Researcher: The target is a hemagglutinin from Enterobacterales, possibly one domain of it, and the binder is a 67-residue minibinder. Target sequence: MSNTSKPLLRNAKPDTDAVASLVKNTRNQSANIRVNEISELFEYNHPRTGIQIGDRTLIEMPNKGNAKIFSGASEAEVKQYFMELTGSENLPVGRSIPGKGNIYTVKTPKGTFNLRDFSASSSETGSAWTIDIPRGVGKPNAPVEIKFLK
Starting design, the first template: MEEPKKFKEEFSERVNEFSELKMSLYEIAAKLGSEKYADFLDVADKIFEKLMNIDGKMDNILHELEQ

Predicted structure:
Amino acid sequence: MSNTSKPLLRNAKPDTDAVASLVKNTRNQSANIRVNEISELFEYNHPRTGIQIGDRTLIEMPNKGNAKIFSGASEAEVKQYFMELTGSENLPVGRSIPGKGNIYTVKTPKGTFNLRDFSASSSETGSAWTIDIPRGVGKPNAPVEIKFLK
Amino acid sequence: MEEPKKFKEEFSERVNEFSELKMSLYEIAAKLGSEKYADFLDVADKIFEKLMNIDGKMDNILHELEQ
């Protein structure tokens, strides 16, 4: 915060601290946008039924369970969504859960998020990427999930 | 009104604790490097999804009580 008042419009060679602060602030703003989007998806009688992916809006699909399910996002788009949501510059090194698939984990001040390339409900809803979202993001007291059908 | 909300909050905390336990089991399976634990993890995953569904239904009940 202390360096956010620096003039960022200095010429063609901005100082390294100012550039680093701008990049970090932009990433935090993108994360807040994604967090607000998710919070609205899980509100009681929610008015939001879609999320922005690239230049389009994906609309949630019907689901009997509590997870929100979307179709039409590529693997690269799902990974980008996760990085934006968590404020990450890069996807972290994943880890293999033998017999199930891969998990990527990011710890943030808002809690721990996971991106999984598998879903517990794939036999009911189809193969999916799953994002585990900590409490205080989608719902104040409970974790939630969103899924991207493959 | 306060008692049902507190009951739901306590349940939500148990759901959150189960999520953490489930992730600990994932870490154990990853460290051991064996597929033989996958069925146990599948059970834990399915239980967790049911717990989240119950939590959502409790939210609906609370919202209706506030009507």
């Amino acid at each position: 915060m202390s360096n956010t008042s620096k003039p960022l419009l200095r010429n063609a060679k901005p100082d390294t601290d100012a550039v680093a602060s701008l990049v970090k602030n932009t990433r935090n703003q993108s994360a807040n946008i994604r967090v607000n989007e998710i919070s609205e998806l899980f509100e009681y009688n929610h008015p939001r039924t879609g999320i922005q992916i690239g230049d389009r809006t994906l609309i949630e699909m019907p689901n009997k369970g509590n997870a929100k399910i979307f179709s039409g996002a590529s693997e690269a788009e799902v990974k980008q969504y996760f990085m934006e949501l968590t404020g990450s510059e890069n996807l972290p090194v994943g880890r293999s859960i033998p017999g199930k698939g891969n998990i990527y984990t990011v710890k943030t001040p808002k809690g721990t998020f996971n991106l999984r390339d598998f879903s517990a409900s794939s036999s009911e809803t189809g193969s999916a990427w799953t994002i585990d979202i900590p409490r205080g993001v989608g719902k104040p007291n409970a974790p939630v999930e969103i899924k991207f059908l493959k | 009104m306060e008692e049902p909300k507190k009951f739901k909050e306590e349940f939500s905390e148990r759901v959150n604790e189960f999520s953490e336990l489930k992730m600990s089991l994932y870490e154990i399976a990853a460290k051991l490097g064996s597929e033989k634990y996958a069925d146990f993890l599948d059970v834990a995953d399915k239980i967790f999804e049911k717990l989240m569904n119950i939590d959502g239904k409790m939210d609906n009940i609370l919202h209706e009580l506030e009507q």
How does the starting design sit?

Modeller: Everything we say about binding here, outcomes included, comes from computed structure models, not from measurements. In the model, two binder helices lie against the target. On helix 1, Tyr26 covers target Ile97, Lys100, Ile103 and Phe118, while Glu13 and Glu27 form salt bridges with target Arg135 and Arg95. On helix 2, Asp42 and Asp45 pair with target Lys100, Glu49 pairs with target Lys147, and Phe48 rests on target Pro143. Near the far end, Asn53 hydrogen-bonds to the backbone of target Asn66, and Asn60 and His63 meet target Tyr44.

Researcher: Take Ala30Thr/Ser34Trp first, at helix 1 and the loop after it. What happens?

Modeller: Predicted binding is weaker, so the template stays. Ala30 lightly touches target Ser96, Ile97 and Pro98; Thr30 sits against target Arg95 instead. Trp34 makes no more of target Pro98 than Ser34 does. Nearby, Tyr26 trades Lys100 for Arg116. Perhaps a large aromatic side chain is poorly used in this loop, though the two changes aren't separated.

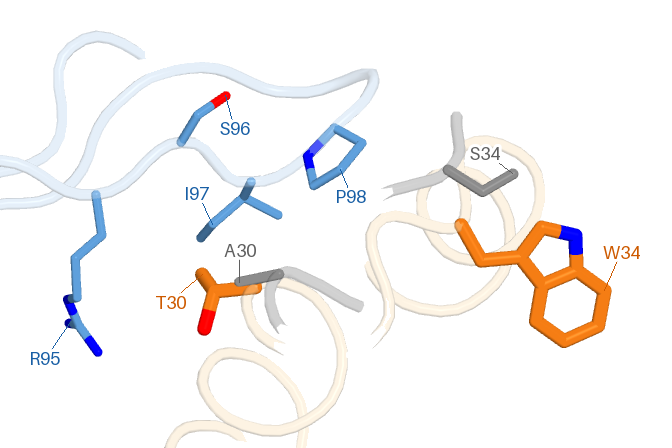
Ala30Thr/Ser34Trp, with the old side chains gray, the new ones orange and target Arg95, Ser96, Ile97 and Pro98 blue. The close-ups each come from a single predicted structure, whose polar contacts are dashed; only those that persist from model to model count as bonds in the text.

Researcher: Next is Ser34Ala/Glu35Asp/Asp45Pro, in the loop and on helix 2. How does it fare?

Modeller: Predicted affinity decreases sharply, and the template is kept. Glu35 lies on target Pro98 and Gly99, and Asp45 pairs with target Lys100 and touches Ala120. The model gives no reliable placement for the variant, so its new contacts can't be read. Proline tends to break helices, so Pro45 is a likely contributor, but the design doesn't isolate it.

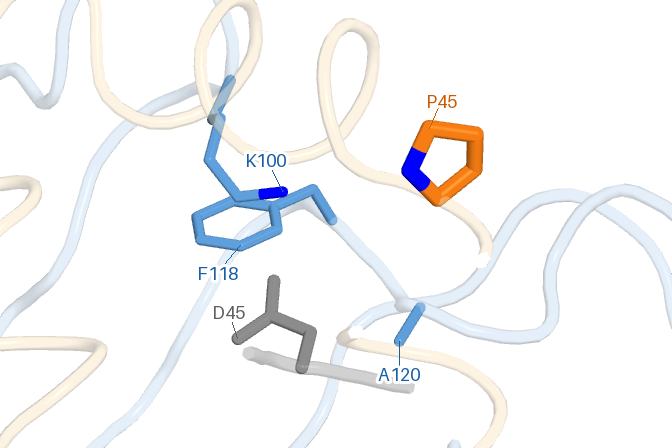
Asp45Pro, laid onto the earlier design's pose, with target Lys100, Phe118 and Ala120.

Researcher: What about Lys46Asn/Phe48His, both on helix 2?

Modeller: Predicted binding is about the same, and the template doesn't change. Lys46 only grazes target Ala120, and Asn46 has no lasting contact. His48 touches target Pro143 and Glu145 more lightly than Phe48 covers Pro143. Elsewhere, Met23 gains target Ile103 while Met52 loses Val144, which may roughly balance out.

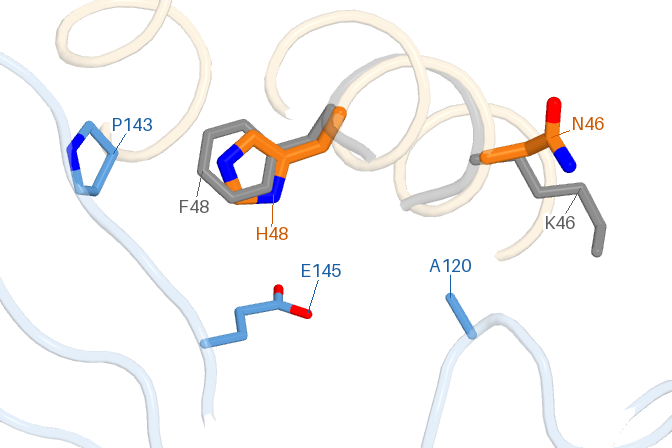
Lys46Asn/Phe48His beside target Ala120, Pro143 and Glu145.

Researcher: And Ser12Asn/Glu35Trp/Lys46Leu, which spans both helices?

Modeller: No real change in predicted affinity; the template stands. Asn12 keeps Ser12's contact with target Asn141. Trp35 holds target Pro98 but loses Gly99, whereas Leu46 settles on target Ala120 and Ser121. Lys22 gains salt bridges with target Asp132 and Glu145, but Tyr26 lets go of Lys100. The gains and losses may offset each other.

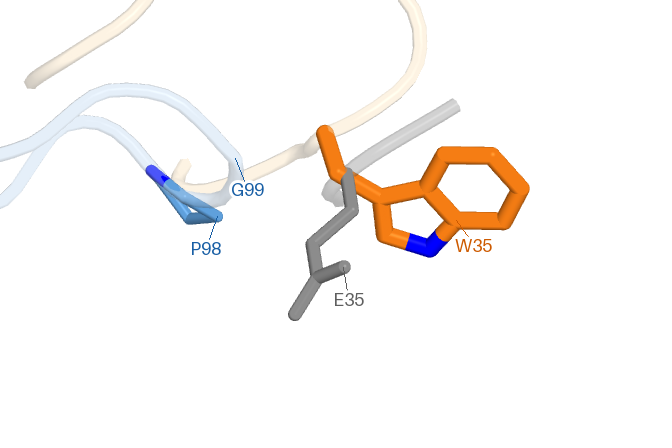
Glu35Trp beside target Pro98 and Gly99.

Researcher: Consider Ser34Ile/Glu35Ile/His63Tyr, in the loop and at both ends of helix 2. Where does that land?

Modeller: Level with the template in predicted binding, so nothing is carried forward. Ile34 still only skims target Pro98, and Ile35 covers the same Pro98 and Gly99 as Glu35. Tyr63 stays on target Tyr44 and adds a hydrogen bond to Asn45. Glu27 loses some of its contact with target Arg95, a possible offset.

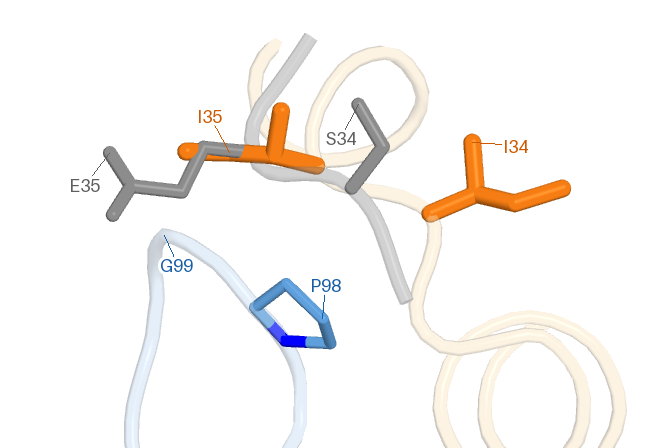
Ser34Ile/Glu35Ile beside target Pro98 and Gly99.

Researcher: Now Ser12Leu/Tyr26Phe, both on helix 1?

Modeller: Predicted affinity increases, and this design becomes the template. Leu12 reaches target Ala142 as well as Asn141. Phe26 gives up Ile97 and Lys100, keeps Ile103 and Phe118, and adds Arg116. Lys22 now pairs with target Asp132 and Glu145. One plausible reason is that both changes put less polar side chains against partly nonpolar surface; which matters more is unknown.

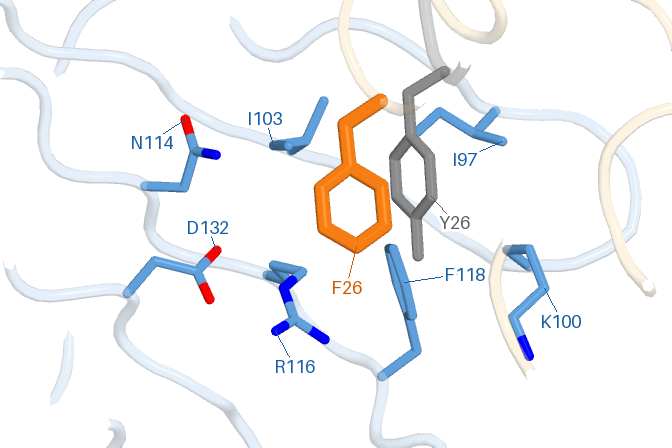
Tyr26Phe among target Ile97, Lys100, Ile103, Asn114, Arg116, Phe118 and Asp132.

Researcher: On that template, what does Leu41Val/Lys46Tyr/Asp55Tyr do along helix 2?

Modeller: It makes predicted binding stronger again, and it becomes the new template. Val41 rests on target Lys100 and Phe118, where Leu41 meets Ile97. Tyr46 touches target Ala120 more lightly than Lys46, and Tyr55 exchanges Asp55's salt bridge with Lys139 for a faint contact with Ala142. Around them, Asp45 hydrogen-bonds to the backbone of target Ala120 and is no longer close to like-charged Asp132, Glu49 hydrogen-bonds to Ser119, and Lys50 pairs with Glu124. These new polar contacts may be what helps, but no single change can take the credit.

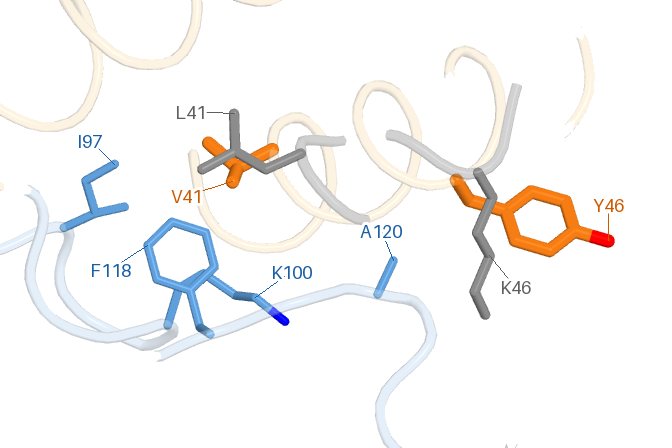
Leu41Val/Lys46Tyr near target Ile97, Lys100, Phe118 and Ala120.

Researcher: Then Glu13Ala/Asp42Val/Phe48Tyr, on both helices?

Modeller: Predicted binding is far weaker, and the template holds. Ala13 loses the salt bridge with target Arg135. Val42 still lies on target Lys100 and Ala120 but can't pair with the lysine's charge. Tyr48 keeps target Pro143, adding a hydrogen bond to its backbone, but loses Glu145. Losing two charge pairs is the likeliest reason.

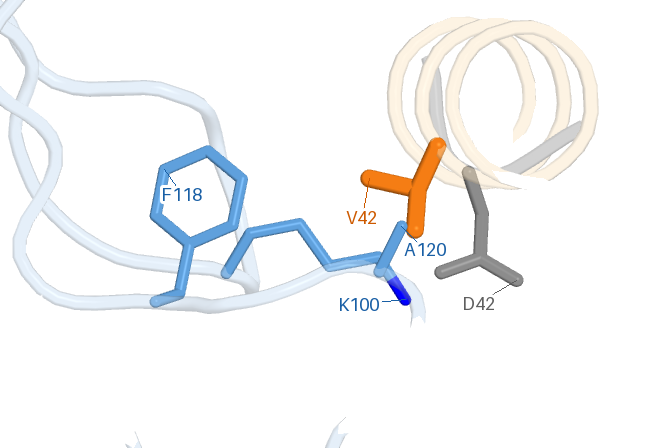
Asp42Val near target Lys100, Phe118 and Ala120.

Researcher: How about Glu27Gly/Glu35Leu, one on each helix?

Modeller: Predicted affinity decreases, and the template remains. Glu27's salt bridge with target Arg95 shrinks to a light touch from Gly27, and Leu35 keeps target Pro98 but not Gly99. Asn53 also loses its contact with target Gly65. The missing charge at position 27 probably matters, though Leu35 may share the blame.

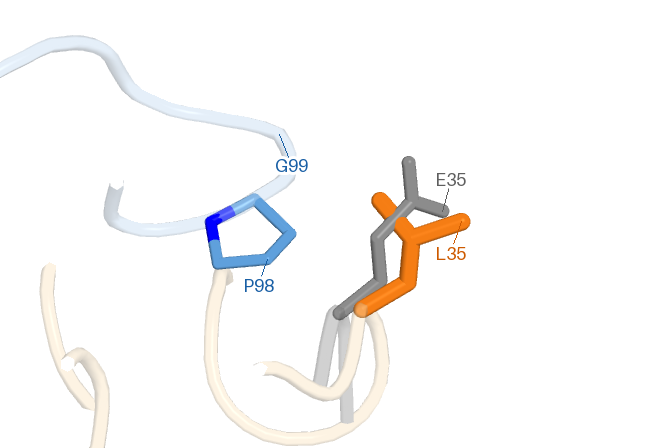
Glu35Leu beside target Pro98 and Gly99.

Researcher: And Ala29Lys/Ser34Ala/Glu35Gln, around the turn between the helices?

Modeller: Predicted affinity falls steeply; the template is unchanged. Ala29 sits on target Ile97, and Glu35 on Pro98 and Gly99. The variant has no trustworthy pose, so the contacts can't explain the drop. A charged lysine facing nonpolar Ile97 is one suspect.

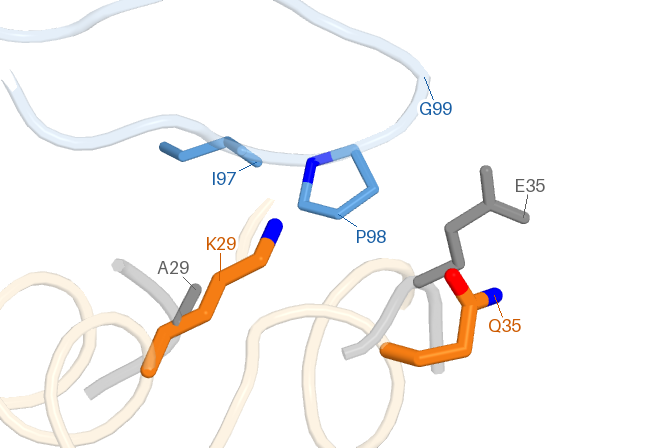
Ala29Lys/Glu35Gln beside target Ile97, Pro98 and Gly99.

Researcher: What follows from Lys22Trp/Phe26Thr/Asn60Phe, two on helix 1 and one on helix 2?

Modeller: Much weaker predicted binding, with the template kept. Trp22 lies on target Arg116 and Asp132 but loses Lys22's salt bridges with Asp132 and Glu145. Thr26 touches Ile97 instead of Ile103 and Arg116, and Phe60 has a looser hold on Tyr44 than Asn60. The lost charge pairs and the smaller side chain at 26 may both contribute.

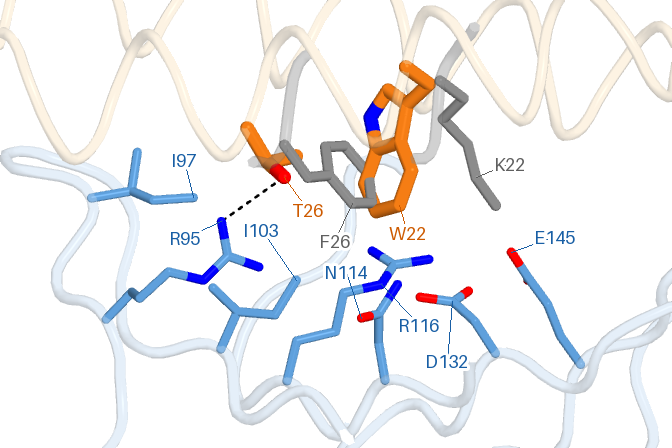
Lys22Trp/Phe26Thr among target Arg95, Ile97, Ile103, Asn114, Arg116, Asp132 and Glu145.

Researcher: Try Ser19Val/Met52Ala/Tyr55Leu, one on helix 1 and two on helix 2?

Modeller: Predicted affinity drops heavily, so the template stays put. Val19 loosens Ser19's contact with target Pro143, and Ala52 only brushes Asn66, which Met52 covers. Leu55 is as lightly placed as Tyr55. Glu13 also loses its salt bridge with target Arg135. Alanine's short side chain probably leaves a gap at 52, but the effects aren't separated.

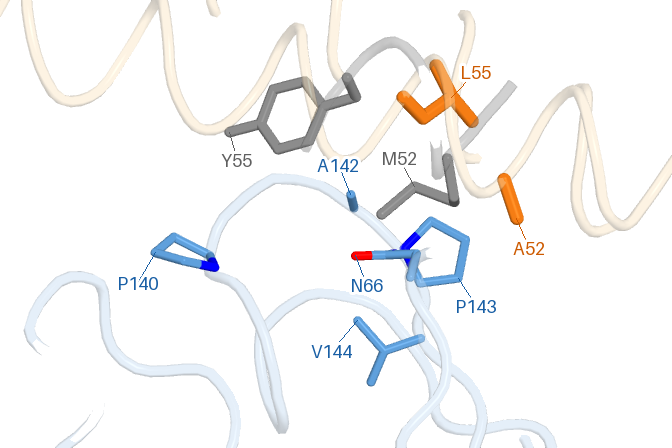
Met52Ala/Tyr55Leu near target Asn66, Pro140, Ala142, Pro143 and Val144.

Researcher: And Met23Phe/Val41Lys/Asn53Leu, again across both helices?

Modeller: Predicted binding is much weaker, and the template survives. Met23 covers target Thr112, Asn114 and Asp132; Val41 rests on Lys100 and Phe118; Asn53 hydrogen-bonds to the backbone of Asn66. The variant's placement is too uncertain to show what replaces these. Lys41 would bring positive charge towards target Lys100, a plausible source of repulsion.

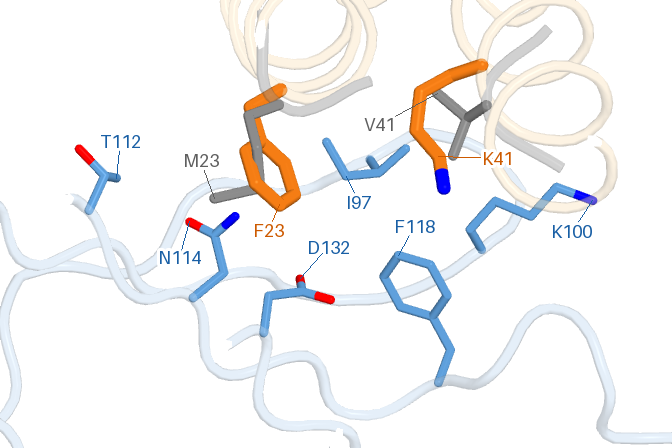
Met23Phe/Val41Lys among target Ile97, Lys100, Thr112, Asn114, Phe118 and Asp132.

Researcher: What does Ala30Ile/His63Tyr do, near the end of helix 1 and the end of helix 2?

Modeller: It leaves predicted binding weaker, and the template is retained. Ile30 adds target Ile97 to Ala30's contact with Arg95, and Tyr63 adds a hydrogen bond to Asn45. Yet Ser19 loses Pro143, Met23 loses Thr112 and Ala29 loses Ile97. The bulkier Ile30 may disturb its neighbours, but the contacts don't settle it.

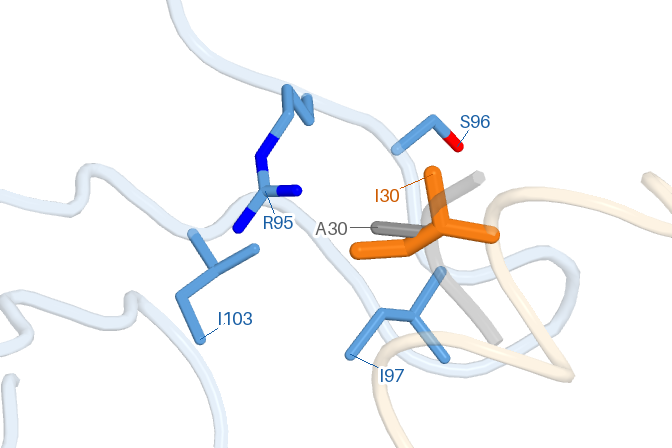
Ala30Ile near target Arg95, Ser96, Ile97 and Ile103.

Researcher: And Ala30Gln/Glu35Leu, on either side of the turn?

Modeller: A large decrease in predicted affinity; the template stays. Gln30 keeps Ala30's contact with target Arg95, while Leu35 again holds Pro98 without Gly99. Glu27 loses its salt bridge with Arg95, and Glu49 its hydrogen bond to Ser119. The lost polar contacts fit the drop, but neither change is isolated.

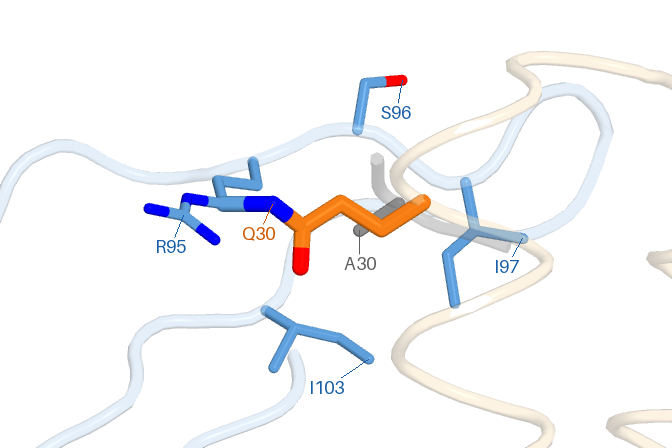
Ala30Gln near target Arg95, Ser96, Ile97 and Ile103.

Researcher: How does Leu12Ile/Ala29Arg behave, both on helix 1?

Modeller: Predicted affinity decreases, and the template isn't replaced. Ile12 keeps Leu12's contact with target Ala142. Arg29 only skims Ser96, Ile97 and Pro98, where Ala29 sits firmly on Ile97. Phe26 gains Ile97 and Phe118, but Ala38 loses Gly99 and Glu49 loses Ser119. A long, charged side chain probably suits the Ile97 surface poorly.

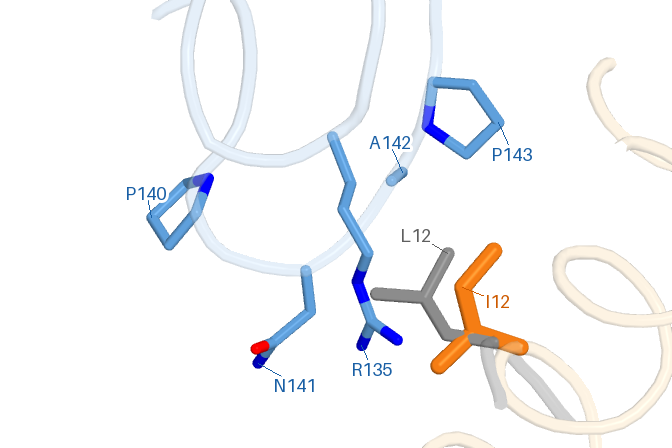
Leu12Ile near target Arg135, Pro140, Asn141, Ala142 and Pro143.

Researcher: And Phe26Glu/Val41Glu/Glu64Asn, on both helices?

Modeller: Predicted binding is far weaker, and the template stands. Phe26 covers target Ile103 and Arg116, Val41 covers Lys100 and Phe118, and Glu64 merely grazes Tyr44. The variant has no dependable pose. Despite the basic residues nearby, charged side chains probably fit badly against Ile103 and Phe118.

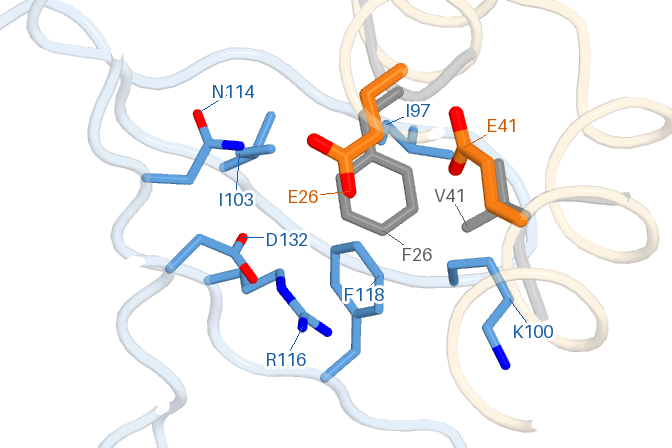
Phe26Glu/Val41Glu, laid onto the earlier design's pose, among target Ile97, Lys100, Ile103, Asn114, Arg116, Phe118 and Asp132.

Researcher: Which design is best overall, and what is its sequence?

Modeller: The one carrying Ser12Leu/Tyr26Phe and Leu41Val/Lys46Tyr/Asp55Tyr. Its predicted binding is stronger than the starting design's, and its modelled interface is confident. Final sequence: MEEPKKFKEEFLERVNEFSELKMSLFEIAAKLGSEKYADFVDVADYIFEKLMNIYGKMDNILHELEQ

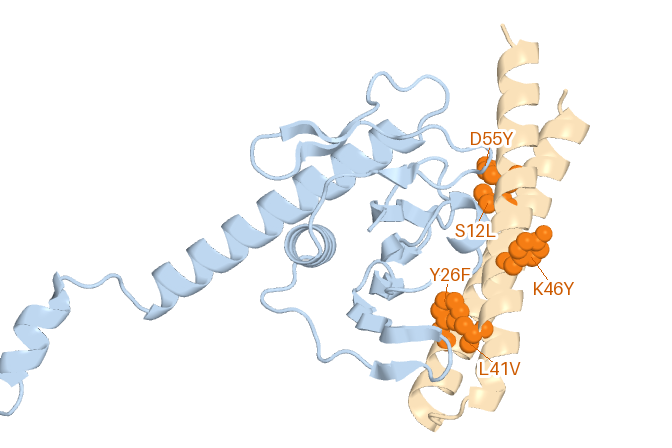
The whole final complex, with the target pale blue, the binder pale orange and the side chains that differ from the start shown as orange spheres.

Researcher: So what does this target want from a binder?

Modeller: The predictions favor a nonpolar centre ringed by matched charges. At the centre, Phe26 and Val41 serve target Ile103, Arg116, Lys100 and Phe118; threonine or glutamate at 26, and lysine or glutamate at 41, appear only in much weaker designs. Met23 and Met52 add cover, and Leu12 suits Ala142.

Around that, keep acids facing the target's basic residues: Glu13 for Arg135, Glu27 for Arg95, Asp42 for Lys100 and Glu49 for Lys147. Lys22 answers Asp132 and Glu145. Asn53 is worth keeping for its hydrogen bond to the backbone of Asn66.

Keep 29 and 30 small: every larger side chain tried there comes with weaker predicted binding, always alongside another change. Glu35 is the safe choice, since tryptophan and isoleucine are neutral in the original template, while leucine appears only in weaker designs. Position 46 is forgiving: asparagine and leucine sit in neutral designs, tyrosine in an improved one. Avoid proline at 45, within helix 2.

Most of these changes are tested in company, so treat each lesson as a lead, not a proven single effect.